The target is a stress-response A/B barrel domain-containing protein from Dikarya.

Target sequence: MSILHIVMFQFKPSISTTQIHNICTNMLSLSQKCLHPESQQPYVKSYGGGKDTSPEGLQGGLTHAFISEFQSEEDRTYYLQRDPAHLAFVASLDGVVEQVRVMDFESGKF

Starting nanobody, numbered sequentially along the chain: QVQLQESGGGLVQAGGSLRLSCTYSGQLPPSTKLGWFRQAPGKERETVATIFALIDITQYADAVKGRFTISRDNAKDTVYLEMNSLKPEDTAVYYCASWSIFIPLSGIENWGQGTQVTVSS

Predicted structure:
């Protein structure tokens, strides 16, 4: 079972464009840095991420989005709770983020 | 949301000490902060001390710096507030709370039931 994982950020006004770029680069790097505890191979697939360009005005203040995929609930649980690369990234977000929205879904399940 | 339960409040003389405990049930997401807040009669709830559990970084209100210590025991799923050199102005209901680093303090929704601390002169 495949789980799509969408993360969207709004950064605090005090955070510079350079800092935002670094955070986004670090977020993208997780697909290579997060290694499965048994196989020691990458297990989080990235479909990329970037700054919003939608003209519809429906962003609710969010400015950047990232899309990842897990092959199982077990992989997602490890990523969220134990993966040292992901945990280091989470720690770096304290004081940086104004808001975050996260949605997970299996494609075609409504 | 994890469930939170405070204990350890009571009546104490000025200059005395109390240790508050807050047990949490359930697994804490890594983005979780824990903290102690207090509300005196007729006043707004205010922050006392917070801890970002992932990296053990603590913050304190100016009024309690040097007198209060927040700490955590992962083996017991408990956060503590050690209160020393208590003053009558510390009298309040003390609340434990948990929230994500992504939520402003005004948006905290997960509160314990509260424990009364009364400091007599």
């Amino acid at each position: 079972m495949s789980i799509l994982h969408i993360v969207m950020f709004q950064f605090k006004p005090s955070i510079s464009t350079t800092q935002i770029h670094n955070i986004c680069t670090n977020m993208l790097s997780l697909s290579q840095k997060c290694l499965h505890p048994e196989s020691q191979q990458p297990y989080v697939k990235s479909y990329g991420g970037g700054k919003d360009t939608s003209p519809e005005g429906l962003q609710g203040g969010l400015t950047h989005a990232f899309i990842s995929e897990f092959q199982s609930e077990e992989d997602r649980t490890y990523y969220l709770q134990r993966d040292p690369a992901h945990l280091a990234f989470v720690a770096s977000l304290d004081g940086v983020v104004e808001q975050v929205r996260v949605m997970d879904f299996e494609s075609g399940k409504f | 949301q994890v469930q939170l339960q405070e204990s350890g409040g009571g009546l104490v003389q000025a200059g005395g000490s109390l240790r508050l405990s807050c047990t949490y049930s359930g697994q804490l997401p890594p983005s979780t902060k824990l903290g102690w807040f207090r509300q005196a009669p007729g006043k707004e709830r205010e922050t006392v001390a917070t801890i970002f559990a992932l990296i053990d970084i603590t913050q304190y209100a100016d009024a309690v710096k040097g007198r209060f210590t927040i700490s955590r025991d992962n083996a017991k799923d408990t956060v503590y507030l050690e209160m020393n050199s208590l003053k009558p102005e510390d009298t309040a209901v003390y609340y434990c709370a948990s929230w994500s680093i992504f939520i402003p303090l005004s948006g905290i929704e997960n509160w314990g039931q509260g424990t009364q601390v009364t400091v007599s002169s």

Nothing here comes from an experiment: the structures and all effects on binding are a model's predictions.

The first candidate carries F52W in CDR2, where the binder's Phe52 rests against the target's Ala91 and Asp94. The replacement is predicted to diminish binding sharply. The model finds no reliable placement for the nanobody, perhaps because the larger indole ring does not fit against the target's helix.

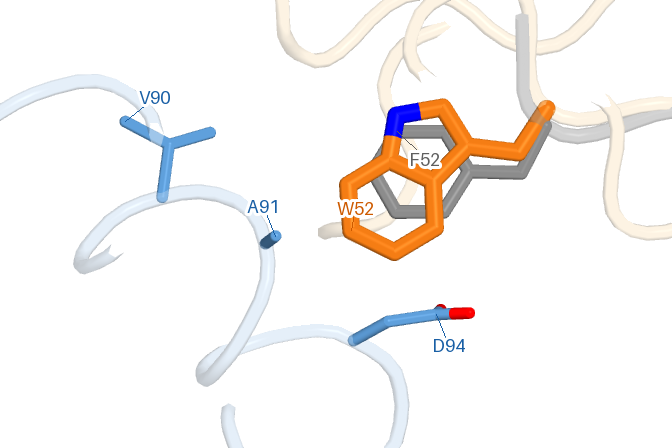
F52W laid onto the earlier pose near target Val90, Ala91 and Asp94, with the old side chain gray, the new one orange and target residues blue. Dashes in these pictures mark polar contacts in a single prediction; the text goes by what most predictions agree on, which may be fewer bonds.

Next, Q27E, F52N and F102W come together. The binder's Gln27 grazes target Gln81, Phe52 lies on Ala91 and Asp94, and Phe102 in CDR3 covers the target's hydrophobic Leu93, Val97 and Val100. By the model, this candidate is far less likely to bind than the starting design. No dependable complex emerges. Losing the ring at 52 is a plausible cause, but the three effects cannot be separated.

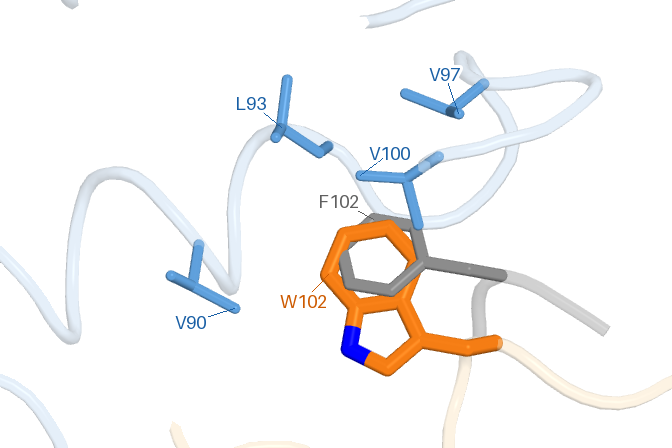
F102W with target Val90, Leu93, Val97 and Val100.

S31W and S100D alter two binder serines: Ser31 only brushes target Val90, and Ser100 has no lasting contact. The pair is predicted to boost binding, and this candidate becomes the current lead. Trp31 still only brushes Val90, and Asp100 finds no steady partner. Elsewhere, binder Leu54 gains target Gln81 and binder Ile55 gains Leu87 and Ala88, while the binder's Pro30 and Phe102 lose Leu87 and Leu93, respectively. The benefit may come from the loops settling differently, though neither replacement can claim it alone.

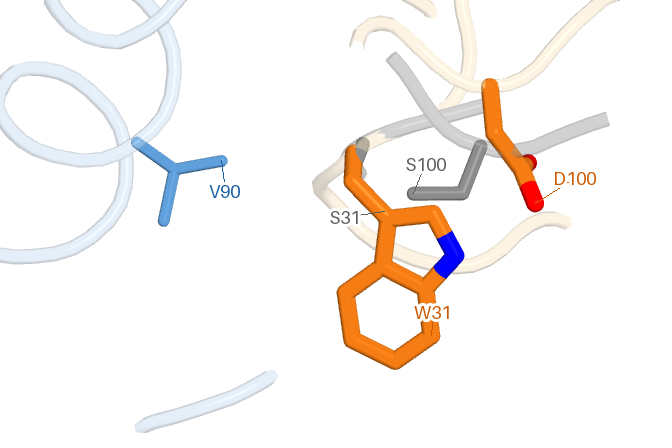
S31W and S100D with target Val90.

F102E puts a carboxylate in place of the binder ring that now rests on target Val97 and Val100. Predicted binding falls far below that of the current lead. The model cannot settle on a bound arrangement, which suggests that the interface, as it stands, depends on this hydrophobic contact.

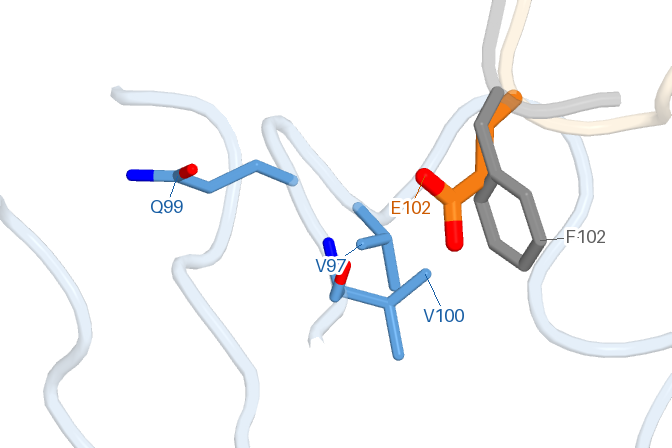
F102E laid onto the earlier pose, with target Val97, Gln99 and Val100.

Another candidate combines L28Q, I101V and F102L. Binder Leu28 skims target Gln81, Ile101 sits against the target's Val90, Leu93 and Asp94, and Phe102 meets Val97 and Val100. The model rates it much less likely to bind and offers no trustworthy structure. Shrinking two adjacent hydrophobic side chains may leave CDR3 too little to hold with, although L28Q could also contribute.

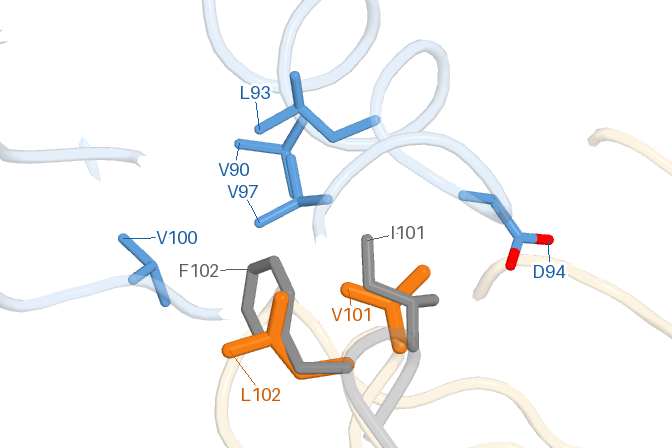
I101V and F102L laid onto the earlier pose, with target Val90, Leu93, Asp94, Val97 and Val100.

L28I and F52H change the binder leucine near target Gln81 and the phenyl ring on target Ala91 and Asp94. Binding is predicted to diminish greatly. With no reliable complex to inspect, one possible reading is that histidine, though aromatic, is too small and polar to stand in for phenylalanine. The share due to L28I is unknown.

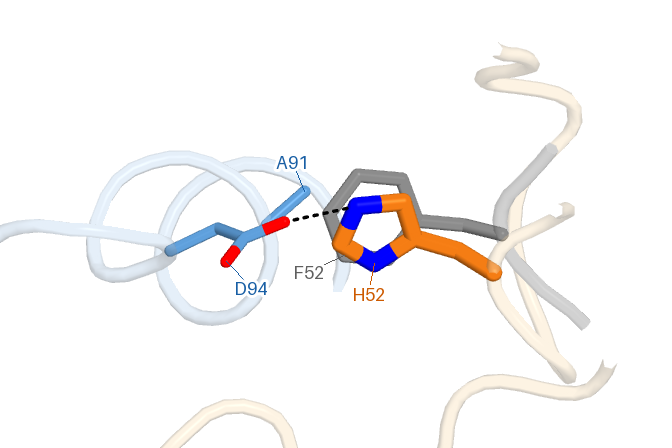
F52H with target Ala91 and Asp94.

F52Y and I101T each introduce a hydroxyl, one where binder Phe52 meets target Ala91 and Asp94, the other where binder Ile101 meets Val90, Leu93 and Asp94. This candidate is far less likely to bind, by the model, and its placement is uncertain. Burying a hydroxyl without a hydrogen-bond partner is costly, which could apply at either site.

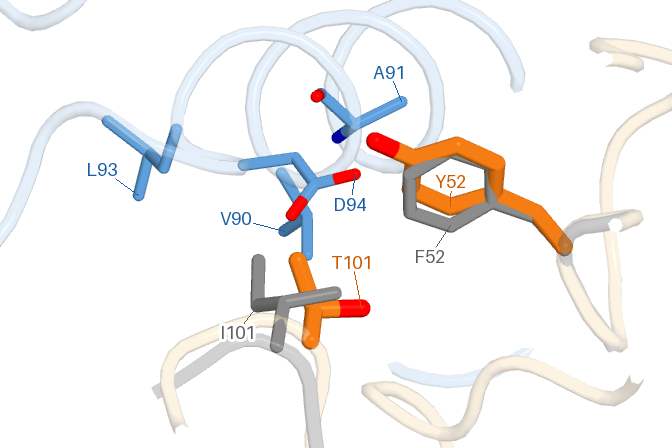
I101T and F52Y laid onto the earlier pose, with target Val90, Ala91, Leu93 and Asp94.

I57V trims one carbon from a CDR2 residue that just reaches target Ala91. Predicted binding is essentially unchanged, so the current lead keeps Ile57. The valine sits more closely against Ala91, while binder Ile101 loses target Val90, and these small shifts may cancel.

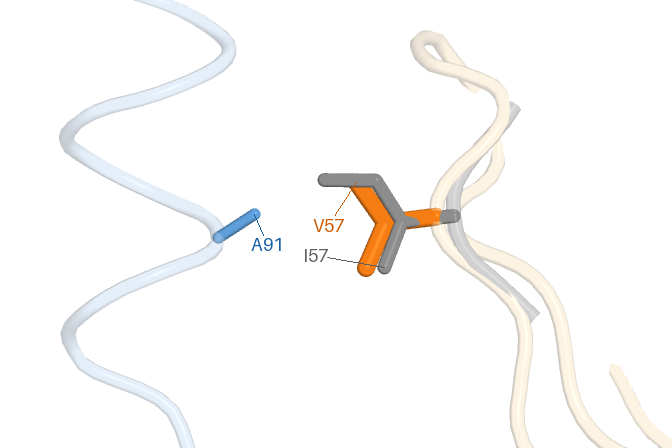
I57V with target Ala91.

P29S replaces a CDR1 proline in marginal contact with target Gln81. The model finds this candidate more likely to bind, and it becomes the current lead. Ser29 makes no steady contact itself, but binder Pro30 regains target Leu87 and Trp31 settles onto the target's Val90 and Leu93, while binder Ile101 gives up Val90. Proline restricts the backbone, so removing it may let neighboring residues lie closer to the helix.

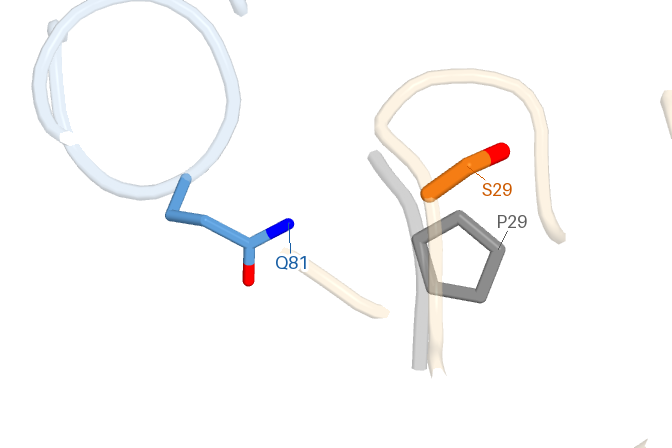
P29S with target Gln81.

L54S shortens the CDR2 leucine lying across target Gln81 and Leu87. A large drop in predicted binding follows. Ser54 retains only Leu87, and binder Pro30 loses the target's His86, Leu87 and Val90. The leucine's bulk therefore seems to help seat CDR1 as well as its own loop.

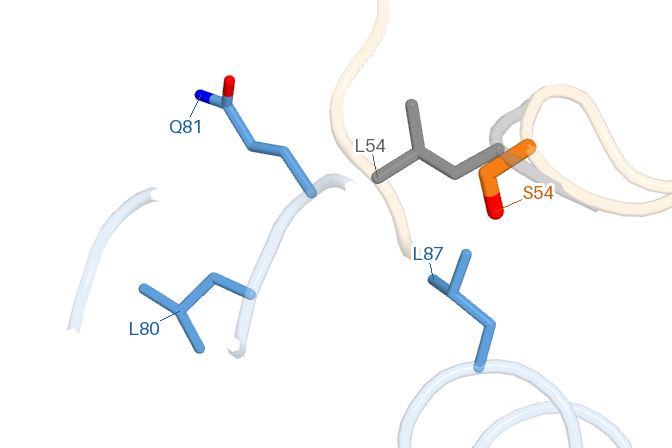
L54S with target Leu80, Gln81 and Leu87.

F52I exchanges the binder's flat ring on target Ala91 and Asp94 for a branched aliphatic group. It makes binding much less likely, by the model, and yields no convincing complex. Hydrophobicity alone appears insufficient here. Alanine's tiny side chain leaves a shallow surface that a phenyl ring may cover especially well.

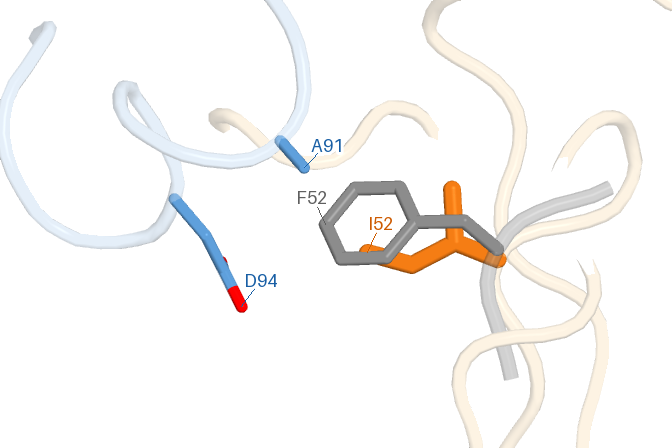
F52I with target Ala91 and Asp94.

F102E is now made in the lead containing Ser29, where binder Phe102 only skims target Val97, Glu98 and Val100. It is predicted to boost binding and is carried forward. Glu102 rests against target Gln99, hydrogen-bonds to the backbone of Val100 and forms a salt bridge with target Arg101. The binder's Ile101 also gains target Val97. The same replacement was strongly unfavorable earlier. Plausibly, with CDR1 better seated and the ring contributing little, this position is now free to take polar partners along the strand.

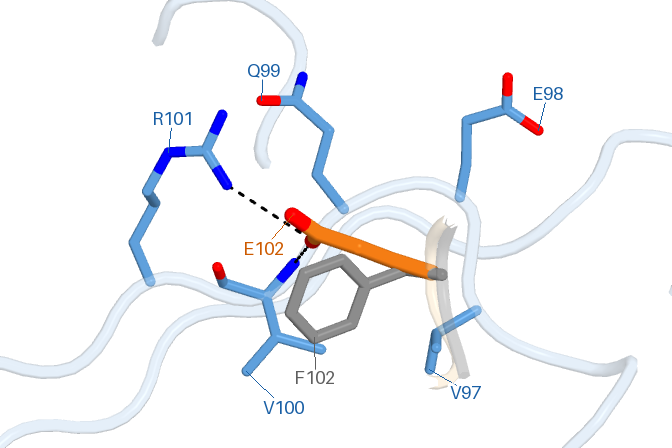
F102E with target Val97, Glu98, Gln99, Val100 and Arg101.

F52W is then paired with Q59D. Binder Phe52 still lies on target Ala91 and Asp94, and Gln59 lightly touches that same aspartate. The model predicts greatly diminished binding. The nanobody adopts a different pose, with Trp52 on the target's Pro84, Ala85 and Ala88 and Asp59 lacking a steady contact. Tryptophan's bulk may displace it, consistent with F52W alone, and repulsion between Asp59 and target Asp94 could add to this.

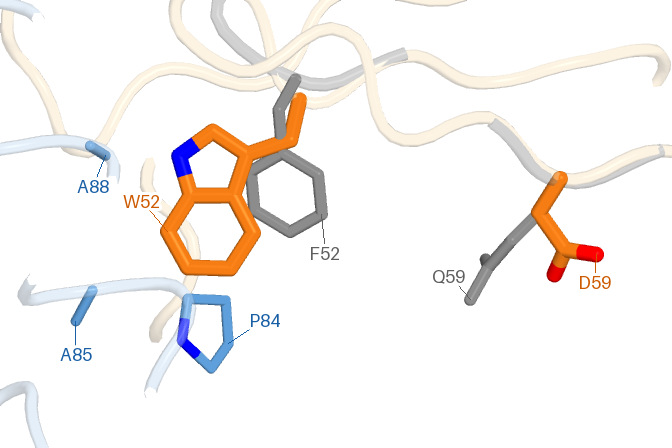
F52W and Q59D, with the old binder laid onto the new pose near target Pro84, Ala85 and Ala88.

I57V, E102W and G107R make up the next candidate. Binder Ile57 grazes target Ala91, Glu102 engages the target's Gln99, Val100 and Arg101, and Gly107 has no steady contact. The combination is more likely to bind, by the model, and all three replacements enter the current lead. Val57 rests on Ala91, Trp102 trades the polar interactions for packing against Val100, and Arg107 has no lasting partner. Covering the hydrophobic valine may help, but no single replacement can be credited, and I57V alone was neutral in an earlier lead.

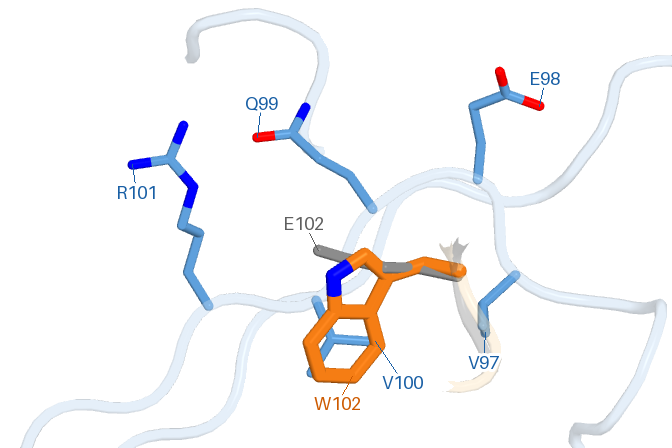
E102W with target Val97, Glu98, Gln99, Val100 and Arg101.

I55L moves the branch point of a CDR2 side chain that touches target Leu87 and Ala88. Predicted binding diminishes, and the lead stands. Leu55 keeps Leu87 but misses Ala88, and binder Val57 loses target Ala91. Since the two side chains are isomers, shape is the likely explanation.

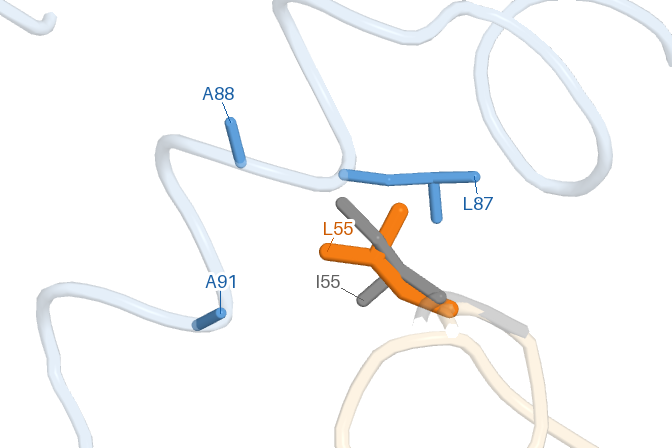
I55L with target Leu87, Ala88 and Ala91.

P30G and V57A reduce two binder residues: Pro30, nestled against target Leu80, His86 and Val90, and Val57, on target Ala91. The model judges this candidate far less likely to bind. Gly30 merely brushes Val90, and Ala57 has no steady contact. The backbone hydrogen bond from binder Leu28 to target Gln81 disappears, as does the packing of binder Trp31 and Lys33 on target Phe9 and Asp94, respectively. New contacts from binder Leu54 to Val90 and Trp102 to Glu98 apparently cannot offset the lost surface and a possibly looser CDR1.

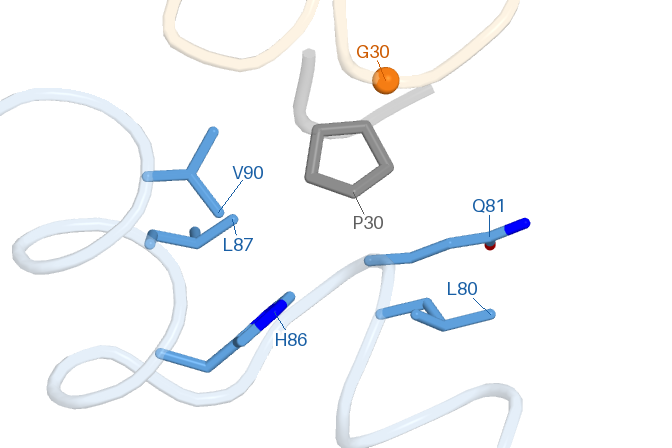
P30G with target Leu80, Gln81, His86, Leu87 and Val90.

The best design overall carries P29S, S31W, I57V, S100D, F102W and G107R relative to the start. By the model, it is far more likely to bind than the starting nanobody, and its interface is predicted with confidence.

Final sequence: QVQLQESGGGLVQAGGSLRLSCTYSGQLSPWTKLGWFRQAPGKERETVATIFALIDVTQYADAVKGRFTISRDNAKDTVYLEMNSLKPEDTAVYYCASWDIWIPLSRIENWGQGTQVTVSS

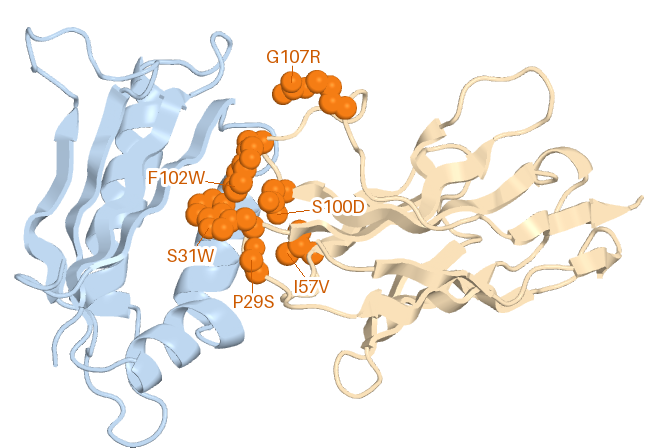
The final complex, with the target pale blue, the binder pale orange and side chains that differ from the start as orange spheres.

The predictions favor a binder that lays closely fitted, mostly nonpolar side chains over the target's helical surface from Leu80 to Leu93 and the neighboring loop and strand. In CDR1, that means Pro30 against target Leu80, His86 and Val90, a large aromatic Trp31 over Phe9, Val90, Leu93 and Val100, and serine rather than proline at 29. The binder's Leu28 adds a backbone hydrogen bond to target Gln81, and its Lys33 a salt bridge to Asp94. In CDR2, the model prefers Phe52 on target Ala91 and Asp94, leucine at 54, isoleucine at 55, and valine or isoleucine at 57. In CDR3, it favors Ile101 against target Leu93, Asp94 and Val97. Position 102 depends on context, with glutamate and tryptophan appearing in improved candidates only once Ser29 is present.

Above all, the predictions argue against replacing the binder's Phe52, since every candidate that does so fares far worse. They also discourage a small polar residue at 54 and altered branching at 55. Shrinking Pro30 or Ile101 looks risky too, though that evidence comes only from combined replacements.